The part of the target this binder covers is mixed in character. Two helices offer a shallow greasy patch edged by charged side chains, and beside them lies a strand-rich face with many polar groups and exposed backbone. The target is a DUF3168 domain-containing protein from Brevibacterium, and the binder is a 94-residue minibinder made of helices.

Target sequence: MSYHENLFNGLAETLTDVDAEMKLGILPQAGNAIAINFYSVQDHGTMTDTIQGVQLAIRAESRDSRATPALSEAVFERLHGITGTTWHGVPIVHCYRNSSAYLGPDDSGNHKITDNYYVQLSRAGLHRTDT

Starting binder sequence: SILTEEELERLLARIRESEGDLMMTMLQFLAEEGIRIPFETFERIRLSNQALTGRSFARIYENPEEVDTREGAKRFQRDVNEEFAAILRAIFTS

Here is the predicted structure of the unmutated complex.
């Protein structure tokens, strides 16, 4: 399984009790959903020590503007402050929410929030050494 | 001082105009300008932004109608942007 698949599966398992469908990439058209996108924050290239950016696009399917903030808070309660665990063979040192942004309603009136998490982890690779 | 007065005013203008994540907007500006900030300063900003996020969600919880329209949501976003700009000014001028 790839590095990104291992991270996605770890995130999905951690968030299993959040009432939303977890997707890699793009928000589905309907339902409560969280789309996950990865980006690099810090990667030394030759060292396993890594800071992985994780962007969560969060949308509740609800006219109630409180619904999406509630999903964002549920995610925060489960992800923020994780230390000393392993996601599918990837050692996780620390996970914290770097920031959150309220983006407002979409064309269907469903409200969107973007949360950015930083995950300090060890990324294995053929040419990487431990730090 | 970490930023010159000119750099600070340009950063605050960028923050006020942001349509997205304010921490990411700030980090992008700093990267574009080649400005490094001490870890201690970054942590003060991040924790202040975490508190601002909490207050902004509480505002939605208390008055959900405020953000029911595009105009209301834009006004809400503008208020949050101004508060973050004020936080940055206070931290970078202290």
């Amino acid at each position: 399984m790839s590095y990104h698949e291992n991270l996605f599966n770890g995130l999905a398992e951690t968030l299993t009790d959040v009432d939303a469908e977890m997707k890699l990439g793009i928000l589905p058209q309907a339902g409560n959903a969280i789309a996950i996108n990865f980006y690099s924050v810090q990667d030394h290239g030759t060292m396993t020590d890594t800071i992985q950016g994780v962007q969560l696009a969060i949308r509740a399917e609800s006219r109630d503007s409180r619904a999406t903030p509630a999903l964002s808070e549920a995610v925060f309660e489960r992800l923020h402050g994780i230390t000393g665990t392993t996601w599918h063979g990837v050692p996780i040192v620390h996970c914290y929410r770097n920031s959150s942004a309220y983006l407002g309603p979409d064309d269907s009136g469903n409200h969107k929030i973007t949360d950015n998490y930083y995950v300090q982890l060890s990324r294995a690779g053929l040419h990487r050494t431990d730090t | 001082s970490i930023l010159t007065e000119e750099e600070l005013e340009r950063l605050l203008a960028r923050i006020r105009e942001s349509e997205g994540d304010l921490m990411m907007t700030m980090l992008q500006f700093l990267a574009e300008e080649g400005i490094r900030i001490p870890f201690e300063t970054f942590e003060r900003i991040r924790l202040s932004n975490q508190a601002l996020t909490g207050r902004s969600f509480a505002r939605i919880y208390e008055n959900p109608e405020e953000v029911d329209t595009r105009e209301g949501a834009k006004r809400f976003q503008r208020d949050v942007n101004e508060e973050f700009a004020a936080i940055l000014r206070a931290i970078f001028t202290s």

In the starting design, the binder's F57, I60 and Y61 (helix 3) cover the helical patch around the target's R66, P69 and E73. V67 and F76 (helices 4 and 5) lie against the target's Y102. At the far end, D21, M23 and M24 meet the strands near the target's Y39, S99 and N116.

Every structure and every ranking here is computed, and nothing has been measured in a laboratory. Each step changes the best design so far, and a mutation is carried forward only if the new design ranks better.

## Step 1: A73->Y

The mutation A73->Y, in helix 5 of the binder, ranks better than the starting design and is carried forward. A73 only grazes the target's Y102, G104 and P105. Y73 lies against Y102, L103 and G104, and its side chain hydrogen-bonds to the backbone of Y102 and L103. The binder's Q77 made those two hydrogen bonds before and now loses them, while D68 gains one to the target's H111. The likely reason is that tyrosine brings both an aromatic ring and a polar hydroxyl to a spot where alanine has little to offer.

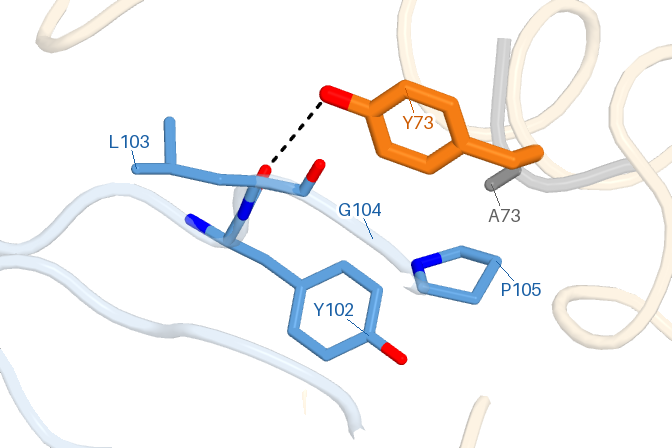
Close-up of A73->Y, with the old side chain in gray, the new one in orange and the target's Y102, L103, G104 and P105 in blue. Only one of the repeated predictions is pictured each time, with dashes for its possible hydrogen bonds; the text follows the consensus of the predictions, so the two can differ.

## Step 2: R36->P

R36->P changes a loop residue of the binder, and the result ranks worse, so the best design so far stands. Neither R36 nor P36 has a steady contact with the target, so the interface doesn't explain the drop. Proline stiffens the backbone, and perhaps this loop tolerates that poorly.

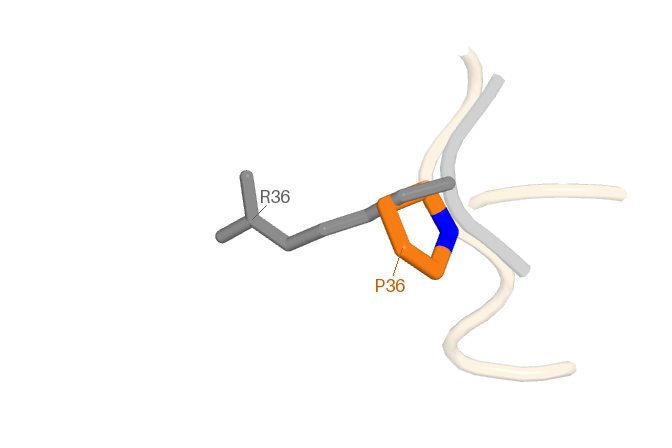
Close-up of R36->P, where no target residue is close enough to be drawn.

## Step 3: G54->Q

In helix 3, the mutation G54->Q ranks worse and is dropped. Position 54 has no steady contact with the target before or after. The one recorded loss is at a neighbor in the same helix: the binder's R46 no longer rests against the target's N98. Glutamine is much bulkier than glycine, and that added bulk may disturb the surroundings, though the contacts alone don't settle it.

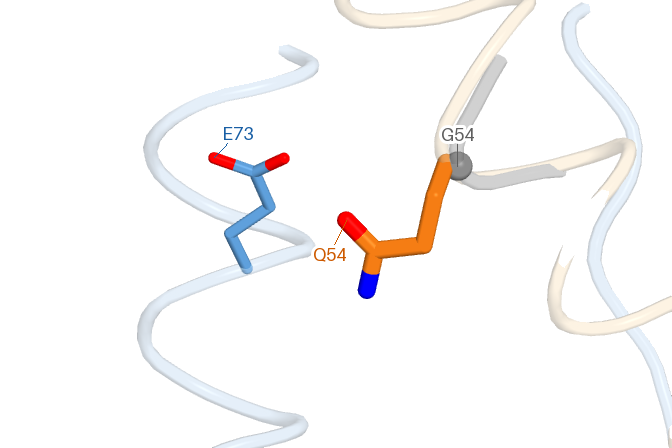
Close-up of G54->Q, with the target's E73 drawn.

## Step 4: P64->S

P64->S, in helix 4, ranks far worse, and P64 stays. The direct contacts look untouched: S64 still makes a backbone hydrogen bond to the target's S65 and still lies against R66. Away from the mutation, D68 loses its hydrogen bond to the target's H111. Since the local contacts survive, the cause may be the loss of proline's rigid backbone, but that is only an inference.

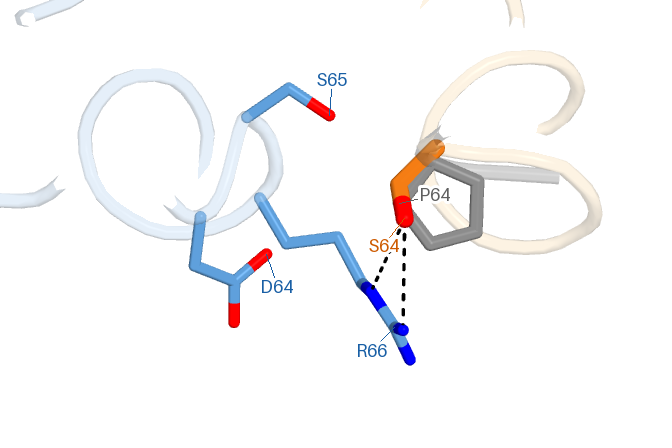
Close-up of P64->S, with the target's D64, S65 and R66.

## Step 5: Y61->R

The mutation Y61->R, in helix 3, leaves a design that ranks far worse, and it is rejected. Y61 does several jobs at once. It lies against the target's R66, P69 and E73, and its side chain hydrogen-bonds to E73 and to the backbone of A70. R61 keeps only a salt bridge with E73, and D68 again loses its hydrogen bond to H111. One well-matched charge pair apparently doesn't replace an aromatic ring that touches several residues, and arginine also brings positive charge close to the target's own R66.

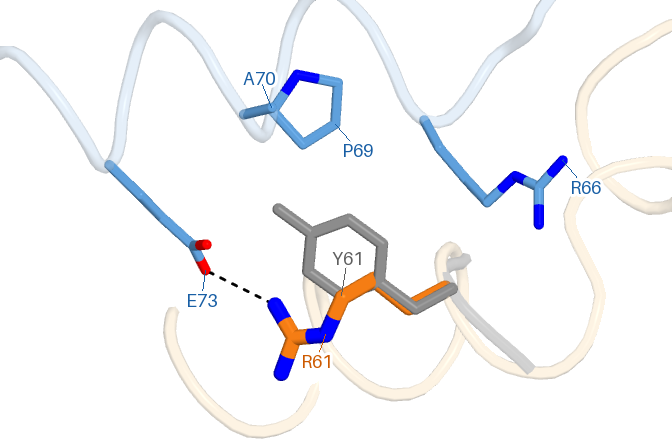
Close-up of Y61->R, with the target's R66, P69, A70 and E73.

## Step 6: V67->A

Trimming a side chain in helix 4, V67->A ranks far worse and goes no further. Both V67 and A67 touch the target's Y102, but alanine is smaller and has less surface to put against that ring. The binder's I60 also loses its contact with P69. The simplest reading is that the lost bulk leaves this greasy area less well filled.

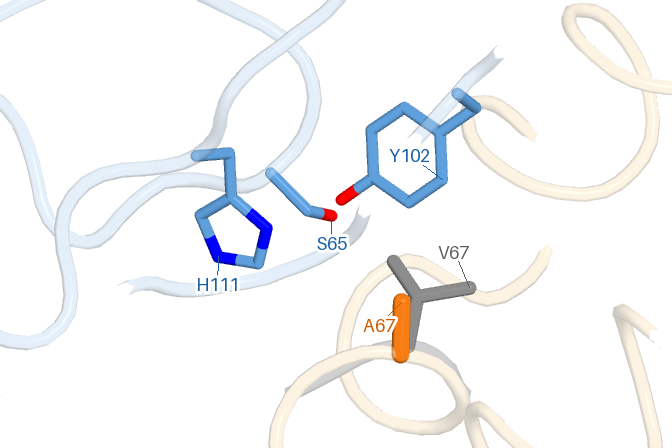
Close-up of V67->A, with the target's S65, Y102 and H111.

## Step 7: N49->T with Q50->I

Two neighbors in helix 3 change together, N49->T and Q50->I, and the pair ranks worse. The best design so far is kept. N49 grazes the target's N98, S99 and S100, whereas T49 grazes N98 alone. At position 50, both glutamine and isoleucine brush past F76, H80 and R97. Elsewhere T53 gains contact with S100 as M24 loses N116. Isoleucine can't form side-chain hydrogen bonds, which may be a handicap beside polar H80 and R97, but this step can't say which mutation does the harm.

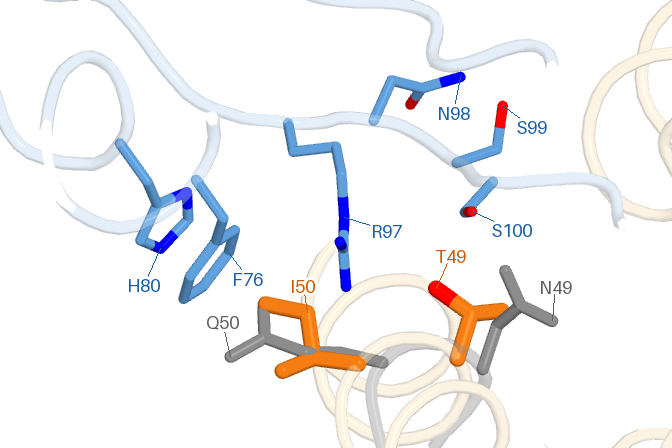
Close-up of N49->T and Q50->I, with the target's F76, H80, R97, N98, S99 and S100.

## Step 8: F57->I with I60->L

F57->I and I60->L, both in helix 3, together rank far worse, and neither is retained. F57 lies against the target's P69, S72, E73 and I113, but I57 has no steady contact at all. I60 touches S65, R66, P69 and Y102, and L60 keeps only S65. The damage spreads to Y61, which loses its contact and hydrogen bond with E73, and to D68, which loses H111. Isoleucine lacks the broad flat ring of phenylalanine, a plausible part of the problem, though the two mutations are not separated here.

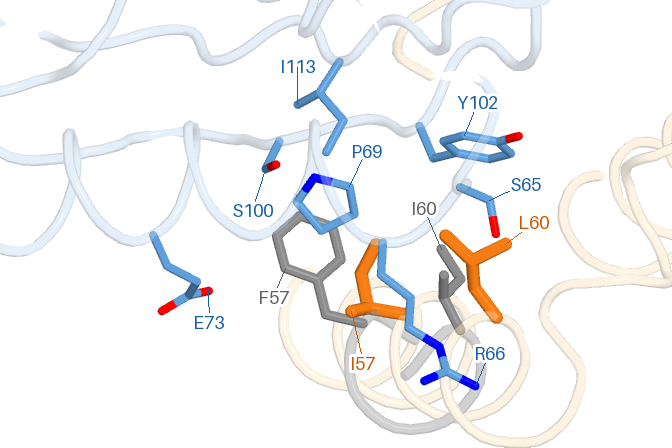
Close-up of F57->I and I60->L, with the target's S65, R66, P69, E73, S100, Y102 and I113.

## Step 9: F76->K

With F76->K, in helix 5, the design ranks far worse, so F76 remains. F76 sets its ring against the target's Y102. For K76 the model settles on no reliable placement, so there are no new contacts to interpret. Swapping a greasy aromatic for a charged, flexible chain probably removes what Y102 favors.

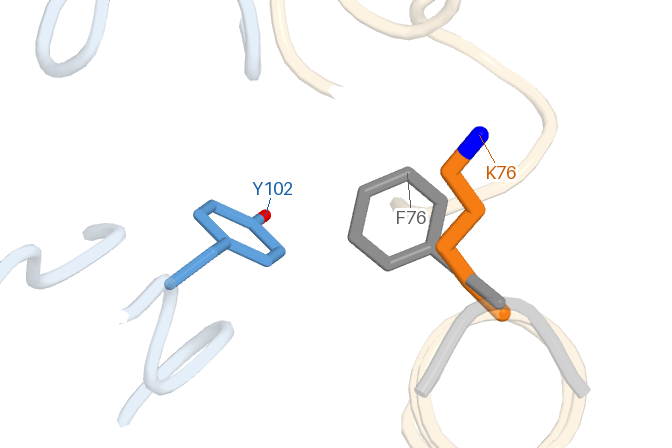
Close-up of F76->K, with the target's Y102.

## Step 10: F57->W

F57->W tests a larger aromatic at position 57 in helix 3. It ranks far worse, and F57 is kept. W57 touches the same four target residues as before: P69, S72, E73 and I113. The losses are around it. R46 drops N98, I60 drops P69, and Y61 loses its hydrogen bond to the backbone of A70. Tryptophan is bigger than phenylalanine, so it may hold its own contacts at its neighbors' expense.

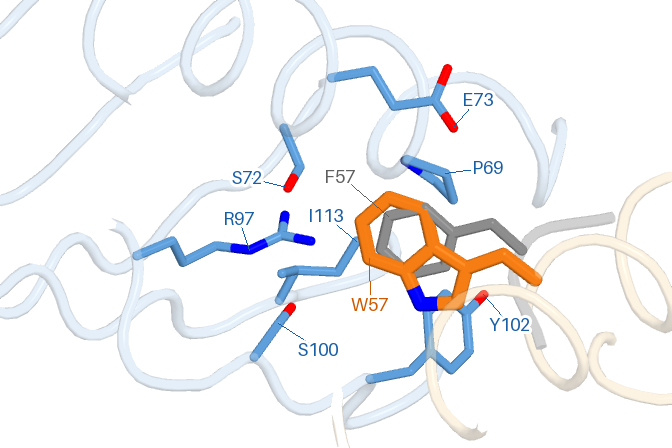
Close-up of F57->W, with the target's P69, S72, E73, R97, S100, Y102 and I113.

## Step 11: Q50->R with Y73->F

The pair Q50->R (helix 3) and Y73->F (helix 5) ranks worse and is not adopted. R50 turns a grazing position into a hydrogen bond with the target's H80. F73 still lies against Y102, L103 and G104 and adds P105, but without a hydroxyl it loses the hydrogen bonds to the backbone of Y102 and L103. That loss may outweigh the gain at H80, although the two effects can't be told apart.

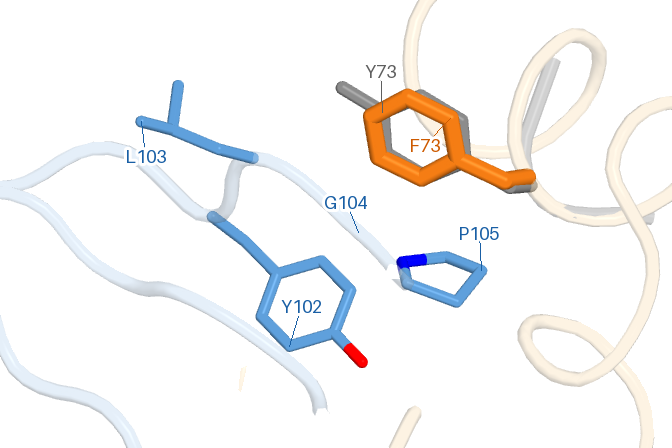
Close-up of Y73->F, with the target's Y102, L103, G104 and P105.

## Step 12: Q50->N with A86->R

Q50->N (helix 3) comes together with A86->R (helix 5), and the design ranks better. Both mutations are carried forward. Q50 only skims the target's F76, H80 and R97, while N50 hydrogen-bonds to R97 through both its side chain and its backbone. T53 gains S100, and M24 loses N116. Position 86 has no steady contact with the target either way. The new hydrogen bonds make N50 a reasonable candidate for the gain, but no step tests either mutation alone, so the credit stays shared.

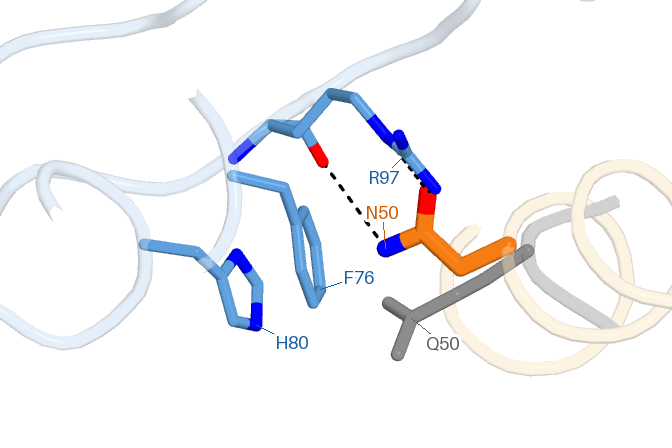
Close-up of Q50->N, with the target's F76, H80 and R97.

## Step 13: D21->N

D21->N, in a loop of the binder, ranks far worse, and D21 is retained. D21 hydrogen-bonds to the target's S99 and N116 and rests against A101. The model finds no trustworthy placement for N21. Asparagine is almost the same size as aspartate but has no negative charge, so the charge itself probably matters here.

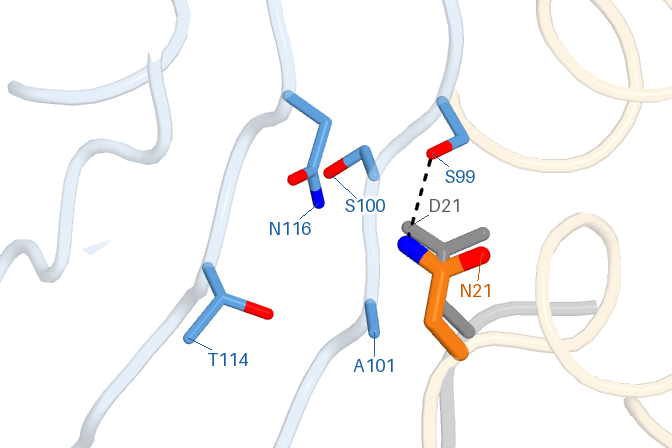
Close-up of D21->N, with the target's S99, S100, A101, T114 and N116.

## Step 14: M24->F

In helix 2, M24->F ranks about the same as the best design so far, and M24 stays in place. M24 lies against the target's Y39, and F24 covers both Y39 and N116. T53 picks up R97, but D21 loses A101. Both side chains are large and nonpolar, which may be why the swap makes so little difference.

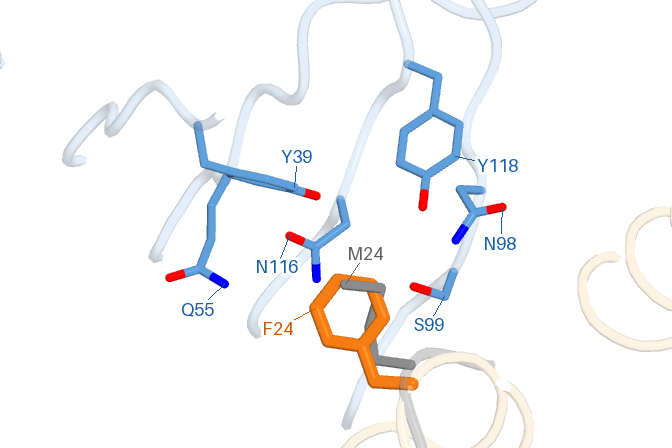
Close-up of M24->F, with the target's Y39, Q55, N98, S99, N116 and Y118.

## Step 15: P64->Y

Position 64 in helix 4 is tried again with P64->Y, which ranks far worse, so P64 survives. As with serine, the local contacts persist: a backbone hydrogen bond to the target's S65 and contact with R66. Farther off, N50 loses its hydrogen bond to the backbone of R97, and D68 loses H111. A small polar residue and a large aromatic both fail to rank well, which is consistent with proline's rigidity being what counts.

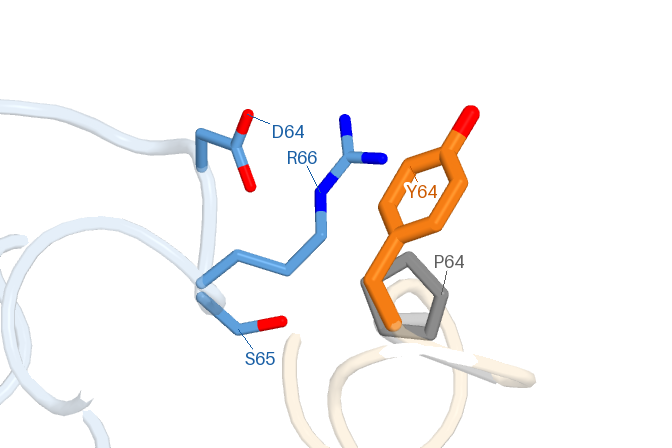
Close-up of P64->Y, with the target's D64, S65 and R66.

## Step 16: M23->E

M23->E, in helix 2, ranks far worse and is discarded. M23 rests against the target's S99, and E23 has no placement the model can be sure of. Glutamate puts a negative charge where a nonpolar chain was, and that is the likely trouble.

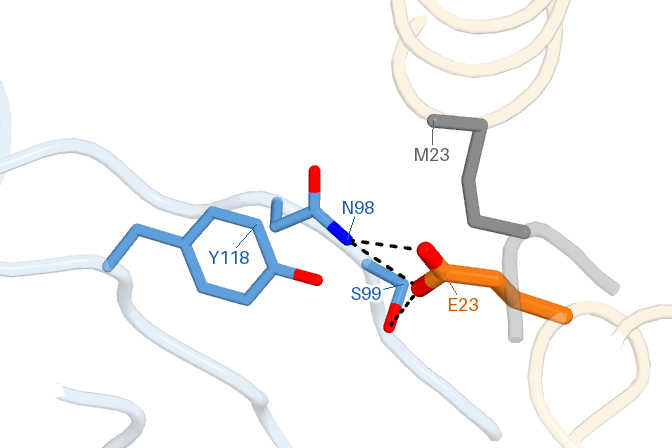
Close-up of M23->E, with the target's N98, S99 and Y118.

## Step 17: M23->Y with N50->Q

M23->Y (helix 2) and N50->Q (helix 3) together rank far worse, and both are dropped. Y23 touches N98 as well as S99, so that position gains contact. Q50 merely grazes R97, and both of N50's hydrogen bonds are gone. M24 gains N116 and Y73 gains P105, while T53 loses S100 and D68 loses H111. Glutamine's longer chain may suit R97 less well than asparagine's, but the blame can't be divided between the two mutations.

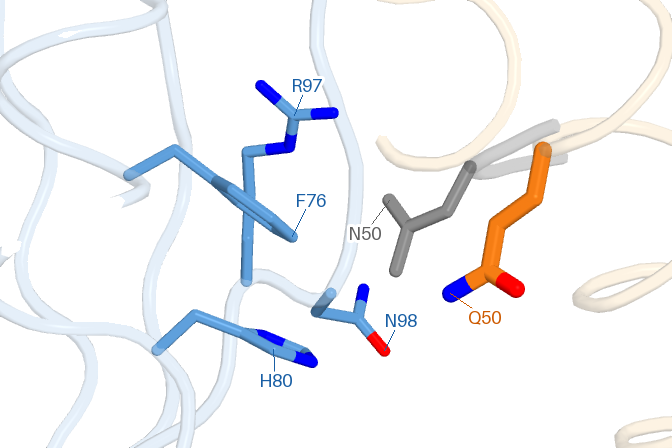
Close-up of N50->Q, with the target's F76, H80, R97 and N98.

## Step 18: F57->Y

F57->Y, in helix 3, ranks far worse, leaving F57 in place. Y57 gains a hydrogen bond to the target's S100 and keeps P69 and I113, but it gives up S72 and E73. M24 gains N116 and Y73 gains P105, while N50 loses the backbone of R97, T53 loses S100 and D68 loses H111. The added hydroxyl probably sits poorly in a spot that favors a purely nonpolar ring, even with a new hydrogen bond.

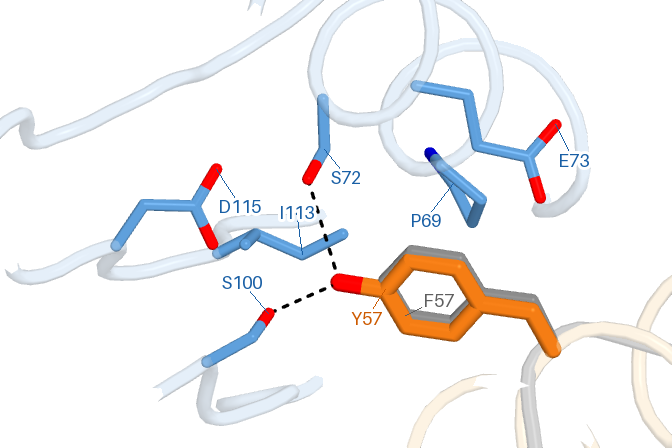
Close-up of F57->Y, with the target's P69, S72, E73, S100, I113 and D115.

## Step 19: F42->Y

F42->Y, in helix 3, ranks better and is carried forward. F42 only skims the target's Y96, N98 and Y118. Y42 hydrogen-bonds to N98. The ring is kept and a hydroxyl is added, so the gain plausibly comes from giving polar N98 a partner.

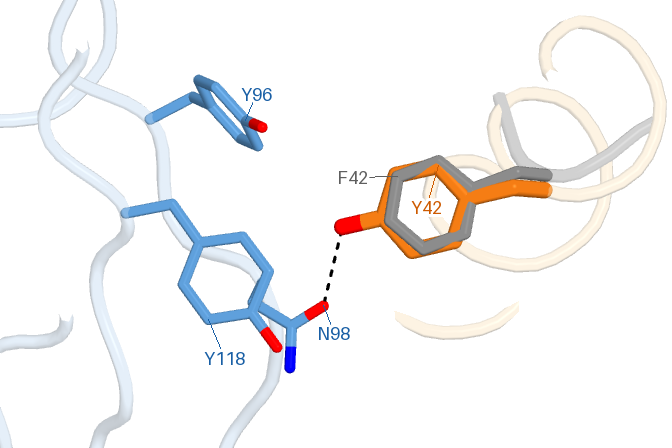
Close-up of F42->Y, with the target's Y96, N98 and Y118.

## What this target wants from a binder

The overall best design is the one from step 19. It carries F42->Y, Q50->N, A73->Y and A86->R, and it ranks far better than the starting design.

Final binder sequence: SILTEEELERLLARIRESEGDLMMTMLQFLAEEGIRIPFETYERIRLSNNALTGRSFARIYENPEEVDTREGYKRFQRDVNEEFARILRAIFTS

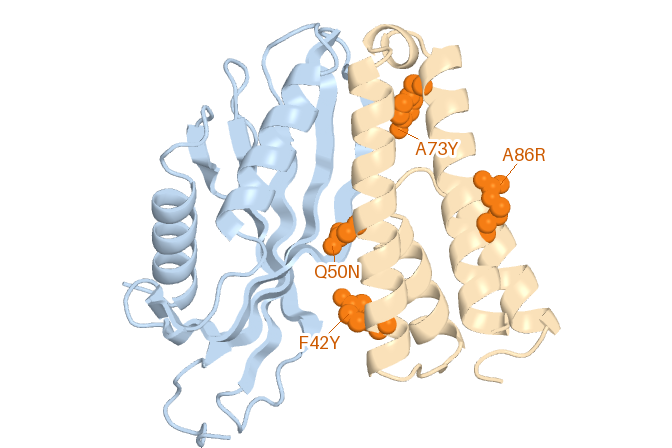
The whole final complex, with the target in pale blue, the binder in pale orange and the side chains that differ from the start as orange spheres.

On the helical patch, the predictions favor phenylalanine at 57. Tryptophan and tyrosine each rank far worse there, and isoleucine does too, though only alongside I60->L. Y61 earns its place by combining a ring with hydrogen bonds, and arginine is a poor substitute. P64 is best left alone, since serine and tyrosine both rank far worse while its local contacts persist.

Around the target's Y102, the predictions favor nonpolar bulk: valine over alanine at 67, and phenylalanine over lysine at 76. Tyrosine at 73 suits the nearby exposed backbone, and losing its hydroxyl may hurt, though that was seen only together with Q50->R.

The strand face asks for polar partners in particular places. D21 should keep its negative charge, and tyrosine at 42 gives N98 a hydrogen bond. Asparagine at 50 looks promising beside R97, but it was never tested alone. M23 should not become glutamate, while M24 accepts another large nonpolar side chain.

Two cautions apply widely. A new hydrogen bond or salt bridge doesn't make up for a disrupted patch, as Y61->R and F57->Y show. Residues with no target contact can matter too, since R36->P and G54->Q both rank worse. For this target, the predictions favor keeping the greasy core intact and adding polar groups where the binder only grazes polar side chains or open backbone.